User: What surface does this minibinder cover on its target, a terminase ATPase subunit N-terminal domain-containing protein from Burkholderiaceae?

Target: MTDQQLHVLCLQYGQWCRTRRYFAPPVPGSLLGQFQKARQWVGEEPDADLIQDMPYFNMAVHGLAEQEPEEAICFTLFYHHGFRPVKQLAACMGISRKTFYNRMNRYAERALKMSLVLKRAQLQSV

Starting binder: MSEFLEIMKSLKKYIGKMSLKRLKEFLKNMKKQVKELKEEGKEDSEDVKQLEEMIEFFEEEIKEAEQ

The predicted pose of the binder on its target:
């Protein structure tokens, strides 16, 4: 996976996190309505497979935070919460912009690798 | 309204794993950023509001860590 593909995945993860909170409202009233929503979602976003993997990615993001709390902060502020500009975030942490991006990208790579392991383990146990 | 407090609550478990020395460094850096923004005439900016909320959160984390 390229750095650009990983970046897109992390942006989609952030969107997934924010929209998941929006989708905690009451259940839709009809089964047909649920099918139409799922179909529209797939048609509007060609990333249906990535959205199915988001729970595993979320587990990895939270699981890695115990080992790497500062990298988790960088990643979460940037992708989940959408904080900009990076210069201000890096200054608060006392690091360069380059170091901020490096920490964020390293965390994203580790989270992806762990999410694939978690997904494989789950599928083998079913 | 900003949901900044909810964001800081979601980060509490990560921030709580940081050393006391590191927490104090974050606090110092954030206070420096607020001072610089106020010197630029941006004391009413959203950036200052968010930083001041984060400063209060880190002060509480430091208080807890010193216990």

Model: The modelled site is a mostly helical patch, running roughly from target His62 to Ile95, that mixes nonpolar and charged side chains. All structures and binding outcomes here come from computation, not measurement. Each variant is compared with the reference, the best design up to that point, and mutations are always in the binder.

User: What happens with tryptophan in place of Ile15 and leucine in place of Phe26?

Model: The starting binder has no reliable placement on the target, so its contacts are unknown. This variant comes out behind in the prediction. Its placement is also uncertain, leaving no structural explanation.

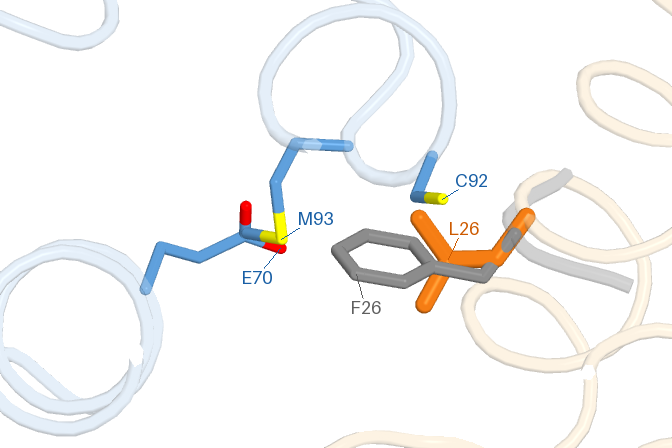
Leucine in place of Phe26 near target Glu70, Cys92 and Met93, with the old side chain gray, the new one orange and target residues blue. The close-ups each come from a single predicted structure, whose polar contacts are dashed; the discussion ignores those that don't recur across predictions.

User: And lysine in place of Ser10 with phenylalanine in place of Tyr14?

Model: Both sit in the first helix, with no known partners. Predicted affinity falls, and without a dependable pose I can't assign a cause.

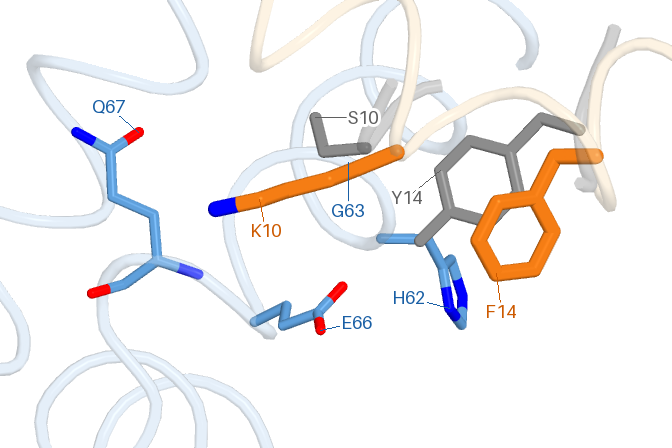
Phenylalanine in place of Tyr14 and lysine in place of Ser10 near target His62 and Glu66, with the old binder laid onto the new pose.

User: How about phenylalanine in place of Met18 and leucine in place of Gln50?

Model: These mutations, in a loop and the third helix respectively, are disfavored by the calculation as a pair. The binder is more hydrophobic, yet its position remains unresolved.

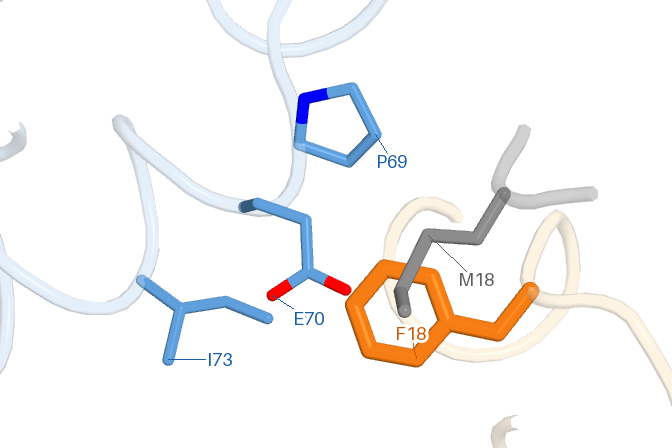
Phenylalanine in place of Met18 near target Pro69, Glu70 and Ile73.

User: What does tryptophan in place of Leu11 do?

Model: With this bulkier side chain on the first helix, predicted affinity is lower. There are no trustworthy contacts to say why.

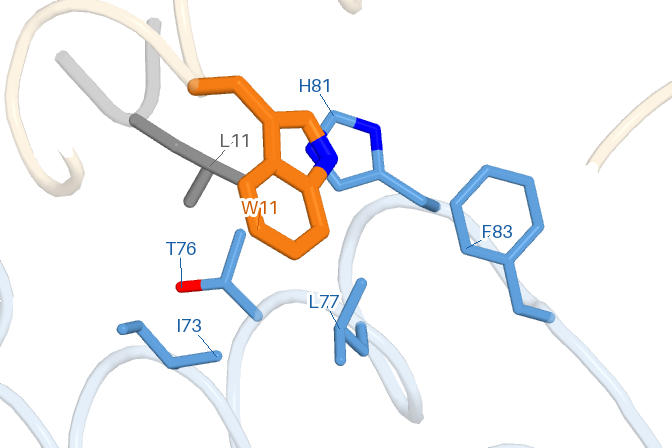
Tryptophan in place of Leu11 near target Ile73, Thr76 and Leu77.

User: And alanine in place of Ile7?

Model: Trimming this first-helix residue leaves predicted affinity about the same. Ala7 is modelled against target His81, but the starting design remains the reference.

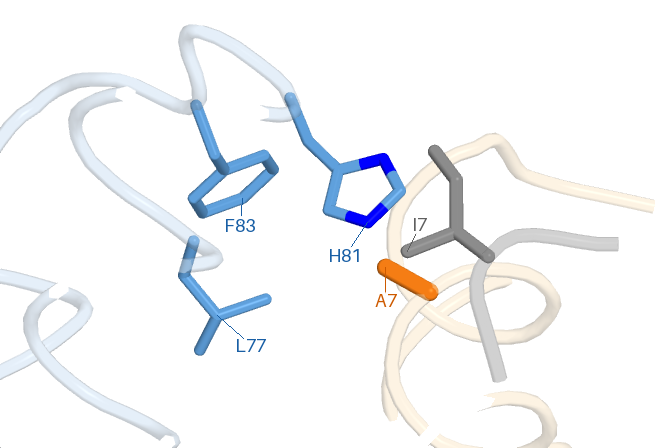
Alanine in place of Ile7 near target Leu77, His81 and Phe83.

User: What about leucine in place of Asp47?

Model: Asp47 lies in the third helix, its partners unknown. Predicted affinity rises sharply, and this variant becomes the reference. The binder now has a defined pose, with Leu47 against target Phe83 and Gln88. A carboxylate is costly to shield from water, so leucine probably suits that aromatic neighborhood better.

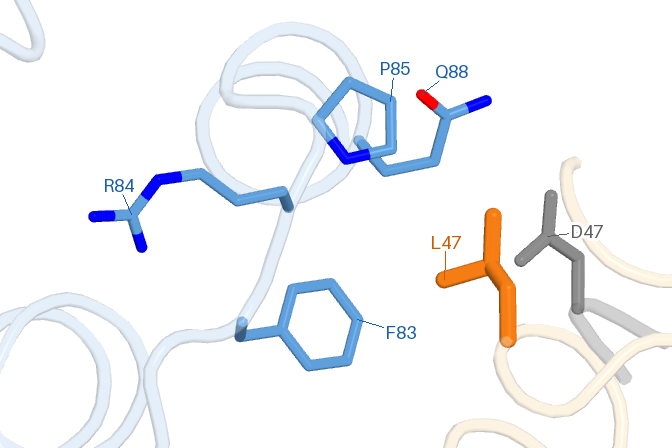
Leucine in place of Asp47 near target Phe83, Arg84, Pro85 and Gln88.

User: Keeping Leu47, what follows from lysine in place of Tyr14 and leucine in place of Phe26?

Model: Tyr14 hydrogen-bonds to target His62 and rests against it, Ala65, Ala72 and Ile73. Phe26, in the second helix, meets target Glu70, Cys74, Cys92 and Met93. The variant comes out far behind in the prediction and cannot be placed reliably. Losing both rings plausibly removes useful packing, though their shares can't be separated.

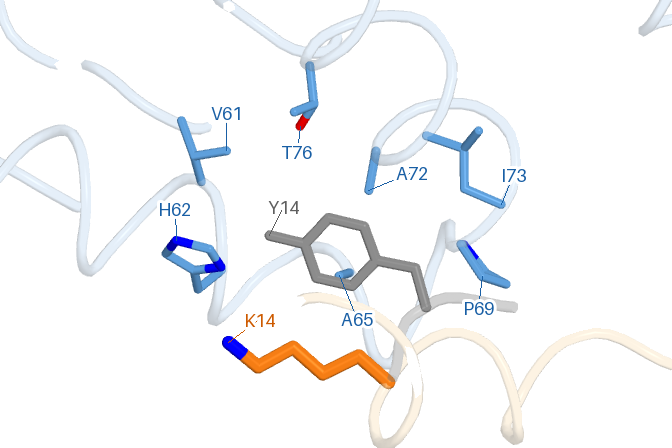
Lysine in place of Tyr14 near target His62, Ala65 and Ile73, with the variant laid onto the earlier pose.

User: How does phenylalanine in place of Leu11 fare with arginine in place of Gln33?

Model: Leu11 nestles against target Ile73, Thr76 and Leu77. Gln33, in the second helix, touches target Gln88 and Ala91 and hydrogen-bonds to the backbone of Gln88. Predicted affinity falls steeply, and the pose becomes uncertain. The ring may fit poorly in leucine's space, but arginine could also contribute.

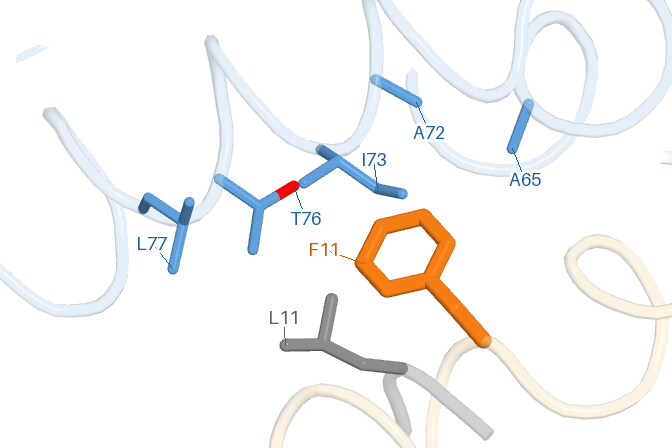
Phenylalanine in place of Leu11 near target Ile73, Thr76 and Leu77.

User: And leucine in place of Lys17?

Model: Lys17, at the end of the first helix, lies against target Glu66 and Pro69 and forms a salt bridge with that glutamate. Predicted affinity is essentially unchanged, so the reference keeps lysine. Leucine touches the same residues without the bridge, while binder Tyr14 loses its packing against target His62. The charge pair apparently adds little, or nonpolar contact makes up for it.

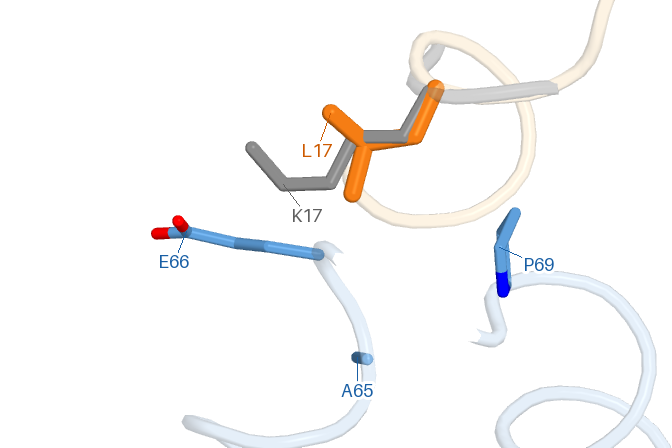
Leucine in place of Lys17 near target Ala65, Glu66 and Pro69.

User: What about aspartate in place of Tyr14 and isoleucine in place of Met54?

Model: Tyr14 has its hydrogen bond and packing around target His62, and Met54, in the third helix, touches target Leu77. The calculation strongly disfavors this variant and gives no clear pose. A short, charged aspartate seems a poor substitute for a ring lying on alanines and isoleucine, although the other mutation may matter too.

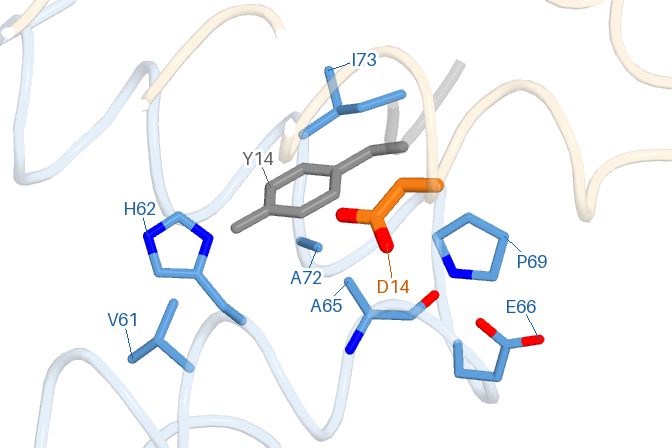
Aspartate in place of Tyr14 near target His62, Ala65 and Glu66, with the variant laid onto the earlier pose.

User: Suppose there is glutamine in place of Arg22 and tryptophan in place of Gln33?

Model: Arg22, in the second helix, makes a salt bridge with target Glu70 and a hydrogen bond to the backbone of target Met93. Gln33 bonds to the backbone of target Gln88. Predicted affinity is much lower, with no settled placement. Lost polar links or tryptophan's bulk could be responsible.

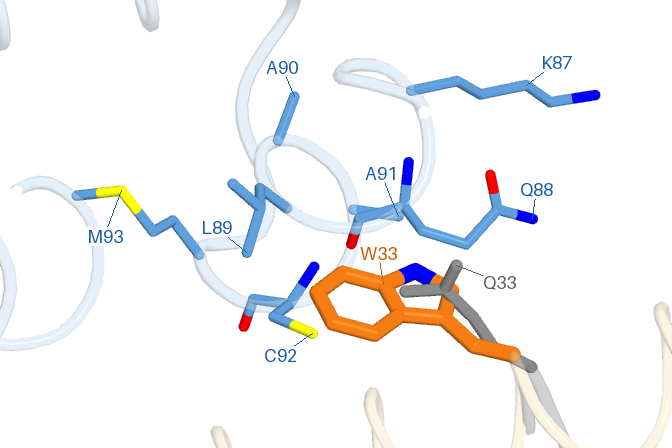
Tryptophan in place of Gln33 near target Lys87, Gln88 and Ala91, with the variant laid onto the earlier pose.

User: And tryptophan in place of Leu11 with isoleucine in place of Phe26?

Model: Leu11 contacts target Ile73, Thr76 and Leu77, while Phe26 spans target Glu70, Cys74, Cys92 and Met93. This pair comes out far behind in the prediction. Trp11 hydrogen-bonds to Thr76 and touches Leu77, and Ile26 reaches only Met93. Binder Tyr14 loses packing against target His62, binder Asn29 loses target Ala91, and binder Arg22 nears the like-charged target Arg103. Tryptophan may be disturbing the surrounding fit, but its effect isn't isolated.

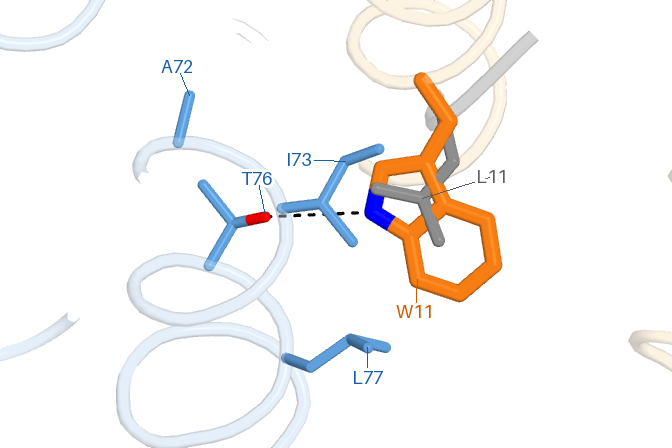
Tryptophan in place of Leu11 near target Ala72, Ile73, Thr76 and Leu77.

User: What comes of arginine in place of Lys17 and phenylalanine in place of Asn29?

Model: Lys17 pairs with target Glu66. Asn29, in the second helix, touches target Ala91 and Cys92 and hydrogen-bonds to their backbone. Predicted affinity falls a long way, and no reliable pose emerges. Since arginine keeps the charge and position 17 tolerates leucine, suspicion rests on phenylalanine, whose side chain cannot make those bonds.

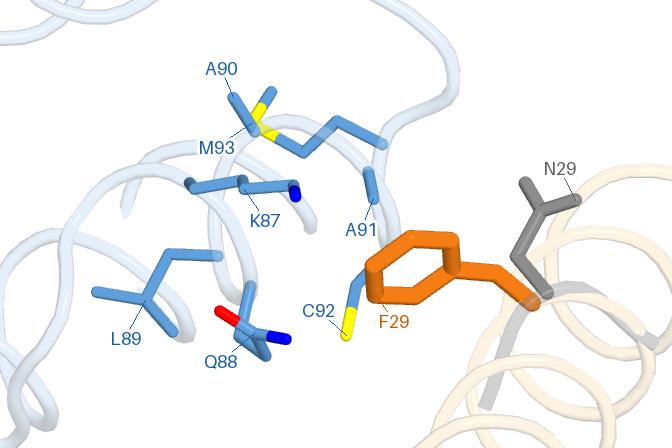
Phenylalanine in place of Asn29 near target Ala91 and Cys92, with the variant laid onto the earlier pose.

User: How about serine in place of Gly16 and isoleucine in place of Phe26?

Model: Gly16, in the first helix, has no consistent target partner, while Phe26 touches target Glu70, Cys74, Cys92 and Met93. The variant is favored by the calculation, and both mutations enter the reference. Ser16 also lacks a steady partner, and Ile26 keeps only Met93. The pose shifts, bringing binder Phe4 onto target Phe83, Leu89 and Cys92, at the cost of some Tyr14 packing and backbone hydrogen bonds from binder Arg22 and Asn29. The smaller isoleucine may permit this seating, or serine may steady the helix relative to flexible glycine.

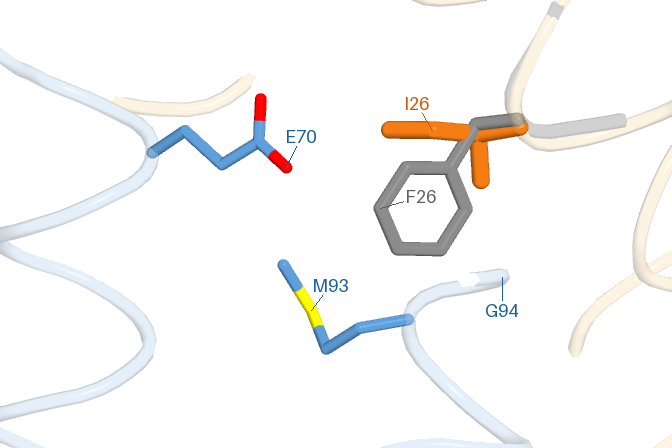
Isoleucine in place of Phe26 near target Glu70, Met93 and Gly94, with the old binder laid onto the new pose.

User: What does glutamate in place of Met18 do?

Model: Met18 reaches from its loop to target Pro69 and Glu70. Predicted affinity is far lower. Glu18 makes no lasting contact, and the binder adopts a different pose. Likely causes are lost nonpolar packing and repulsion from Glu70.

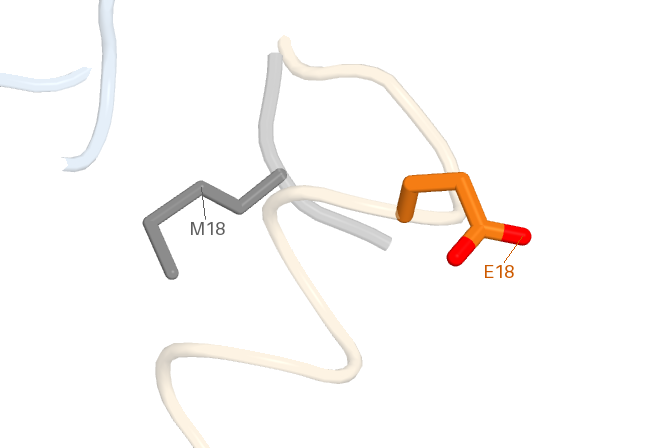
Glutamate in place of Met18, with the old binder laid onto the new pose and no target residue close enough to draw.

User: And aspartate in place of Ile26 with leucine in place of Met54?

Model: In this reference, Ile26 touches target Met93 and Met54 touches target Cys92. The pair is heavily disfavored by the calculation, and its placement is unclear. A charge against methionine is probably costly, though leucine's different shape could also hurt.

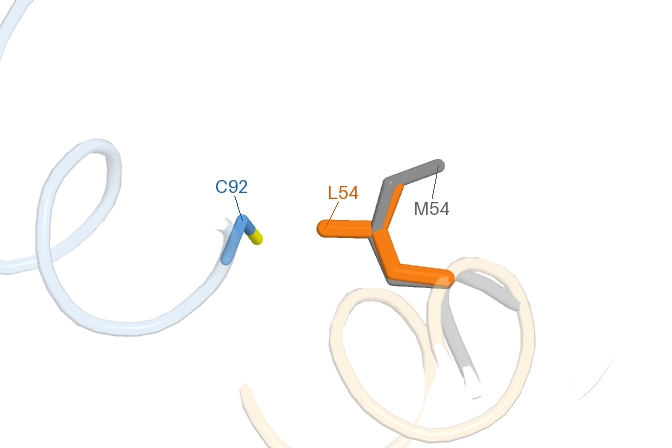
Leucine in place of Met54 near target Cys92, with the variant laid onto the earlier pose.

User: What about histidine in place of Ile7 and asparagine in place of Gln50?

Model: Ile7 lies against target His81 and Phe83, and Gln50 touches and hydrogen-bonds to target Gln88. Predicted affinity falls sharply. His7 hydrogen-bonds to His81 but loses Phe83, and Asn50 loses Gln88. As the pose shifts, binder Arg22 and Asn29 gain bonds to the target backbone, while binder Phe4 leaves target Leu77, Leu89 and Cys92. Asparagine may be too short, and the new polar links apparently don't repay the lost packing.

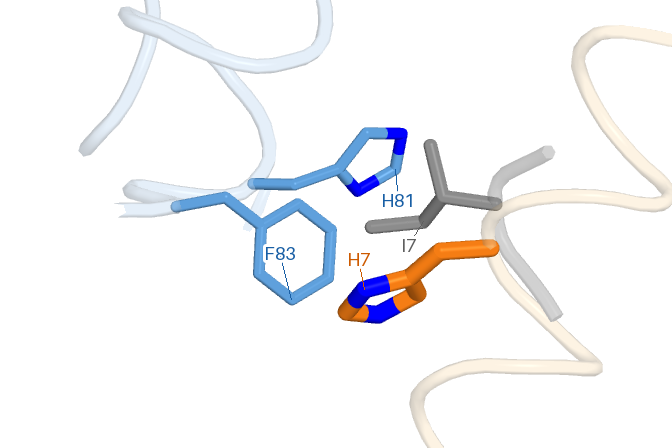
Histidine in place of Ile7 near target His81 and Phe83, with the old binder laid onto the new pose.

User: How does phenylalanine in place of Ile26 fare with tyrosine in place of Gln50?

Model: Ile26 meets target Met93, and Gln50 bonds to target Gln88. The variant comes out far behind in the prediction, without a dependable pose. Phe26 is compatible with an earlier reference's pose, which casts suspicion on tyrosine, but either ring might crowd the shifted interface.

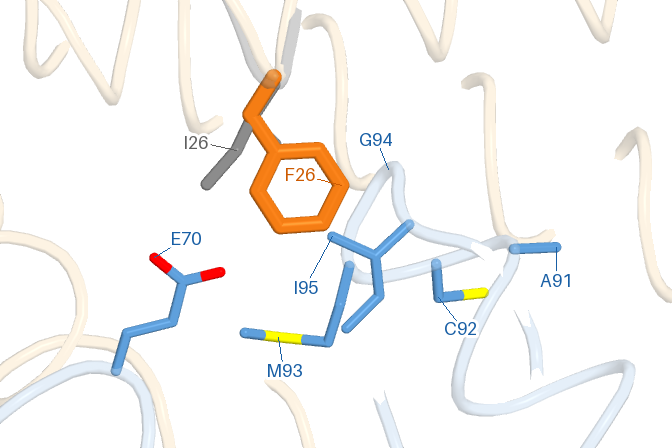
Phenylalanine in place of Ile26 near target Glu70, Cys92 and Met93, with the variant laid onto the earlier pose.

User: And leucine in place of Phe4 with arginine in place of Gln33?

Model: Phe4, early in the first helix, contacts target Leu77, Phe83, Leu89 and Cys92, and Gln33 now touches target Ala91. Predicted affinity is higher, making this the reference. Leu4 keeps all those partners except Leu77, which binder Ile7 picks up, and binder Met8 gains target Met93. The smaller leucine may let the helix settle closer. Arg33 sits near the like-charged target Lys87, which doesn't explain a gain, but neither mutation is tested alone.

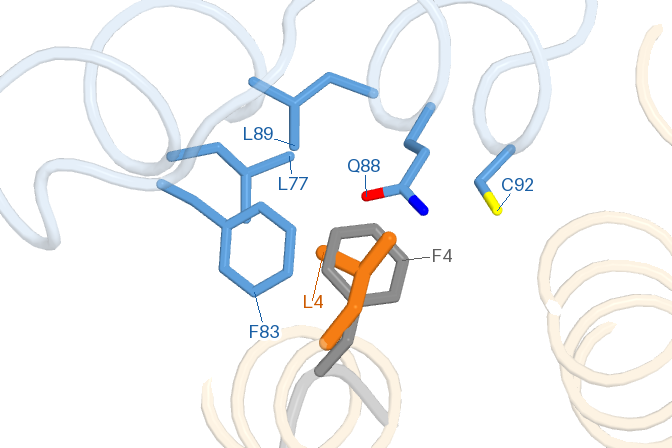
Leucine in place of Phe4 near target Leu77, Phe83, Leu89 and Cys92.

User: Which design is best overall, and what does this target want?

Model: That reference is best, with a confidently modelled interface and predicted affinity far higher than the start's. It carries the mutations to Leu4, Ser16, Ile26, Arg33 and Leu47.

Final binder: MSELLEIMKSLKKYISKMSLKRLKEILKNMKKRVKELKEEGKEDSELVKQLEEMIEFFEEEIKEAEQ

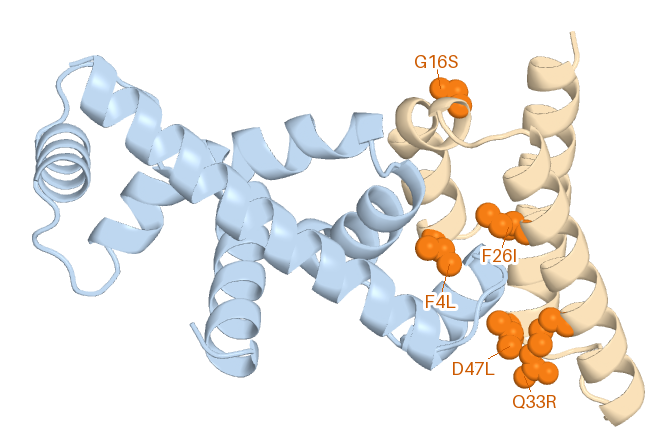
The whole final complex, with the target pale blue, the binder pale orange and side chains that differ from the start as orange spheres.

The predictions favor medium-sized nonpolar side chains across the middle of the site. Leucine at binder position 47, beside target Gln88, has the clearest support, as a large gain from a single mutation. Binder Leu4, Ile7, Met8 and Leu11 cover the patch around target Leu77 and Phe83, while binder Ile26, Met30, Leu51 and Met54 cover target Ala91 to Met93. Binder Met18 adds packing at target Pro69.

Around that core, the favored design keeps polar groups with suitable reach: Tyr14 to target His62, Arg22 to target Glu70, Asn29 to the backbone of target Gly94, and Gln50 to target Gln88. Support for these comes from paired mutations, so it is less certain. The salt bridge from binder Lys17 appears dispensable.

The predictions argue against acidic side chains at binder positions 18 and 47, and against tryptophan at 11. More tentatively, they disfavor phenylalanine at 11 or 29, charge at 14 or 26, and trading nonpolar packing for extra hydrogen bonds.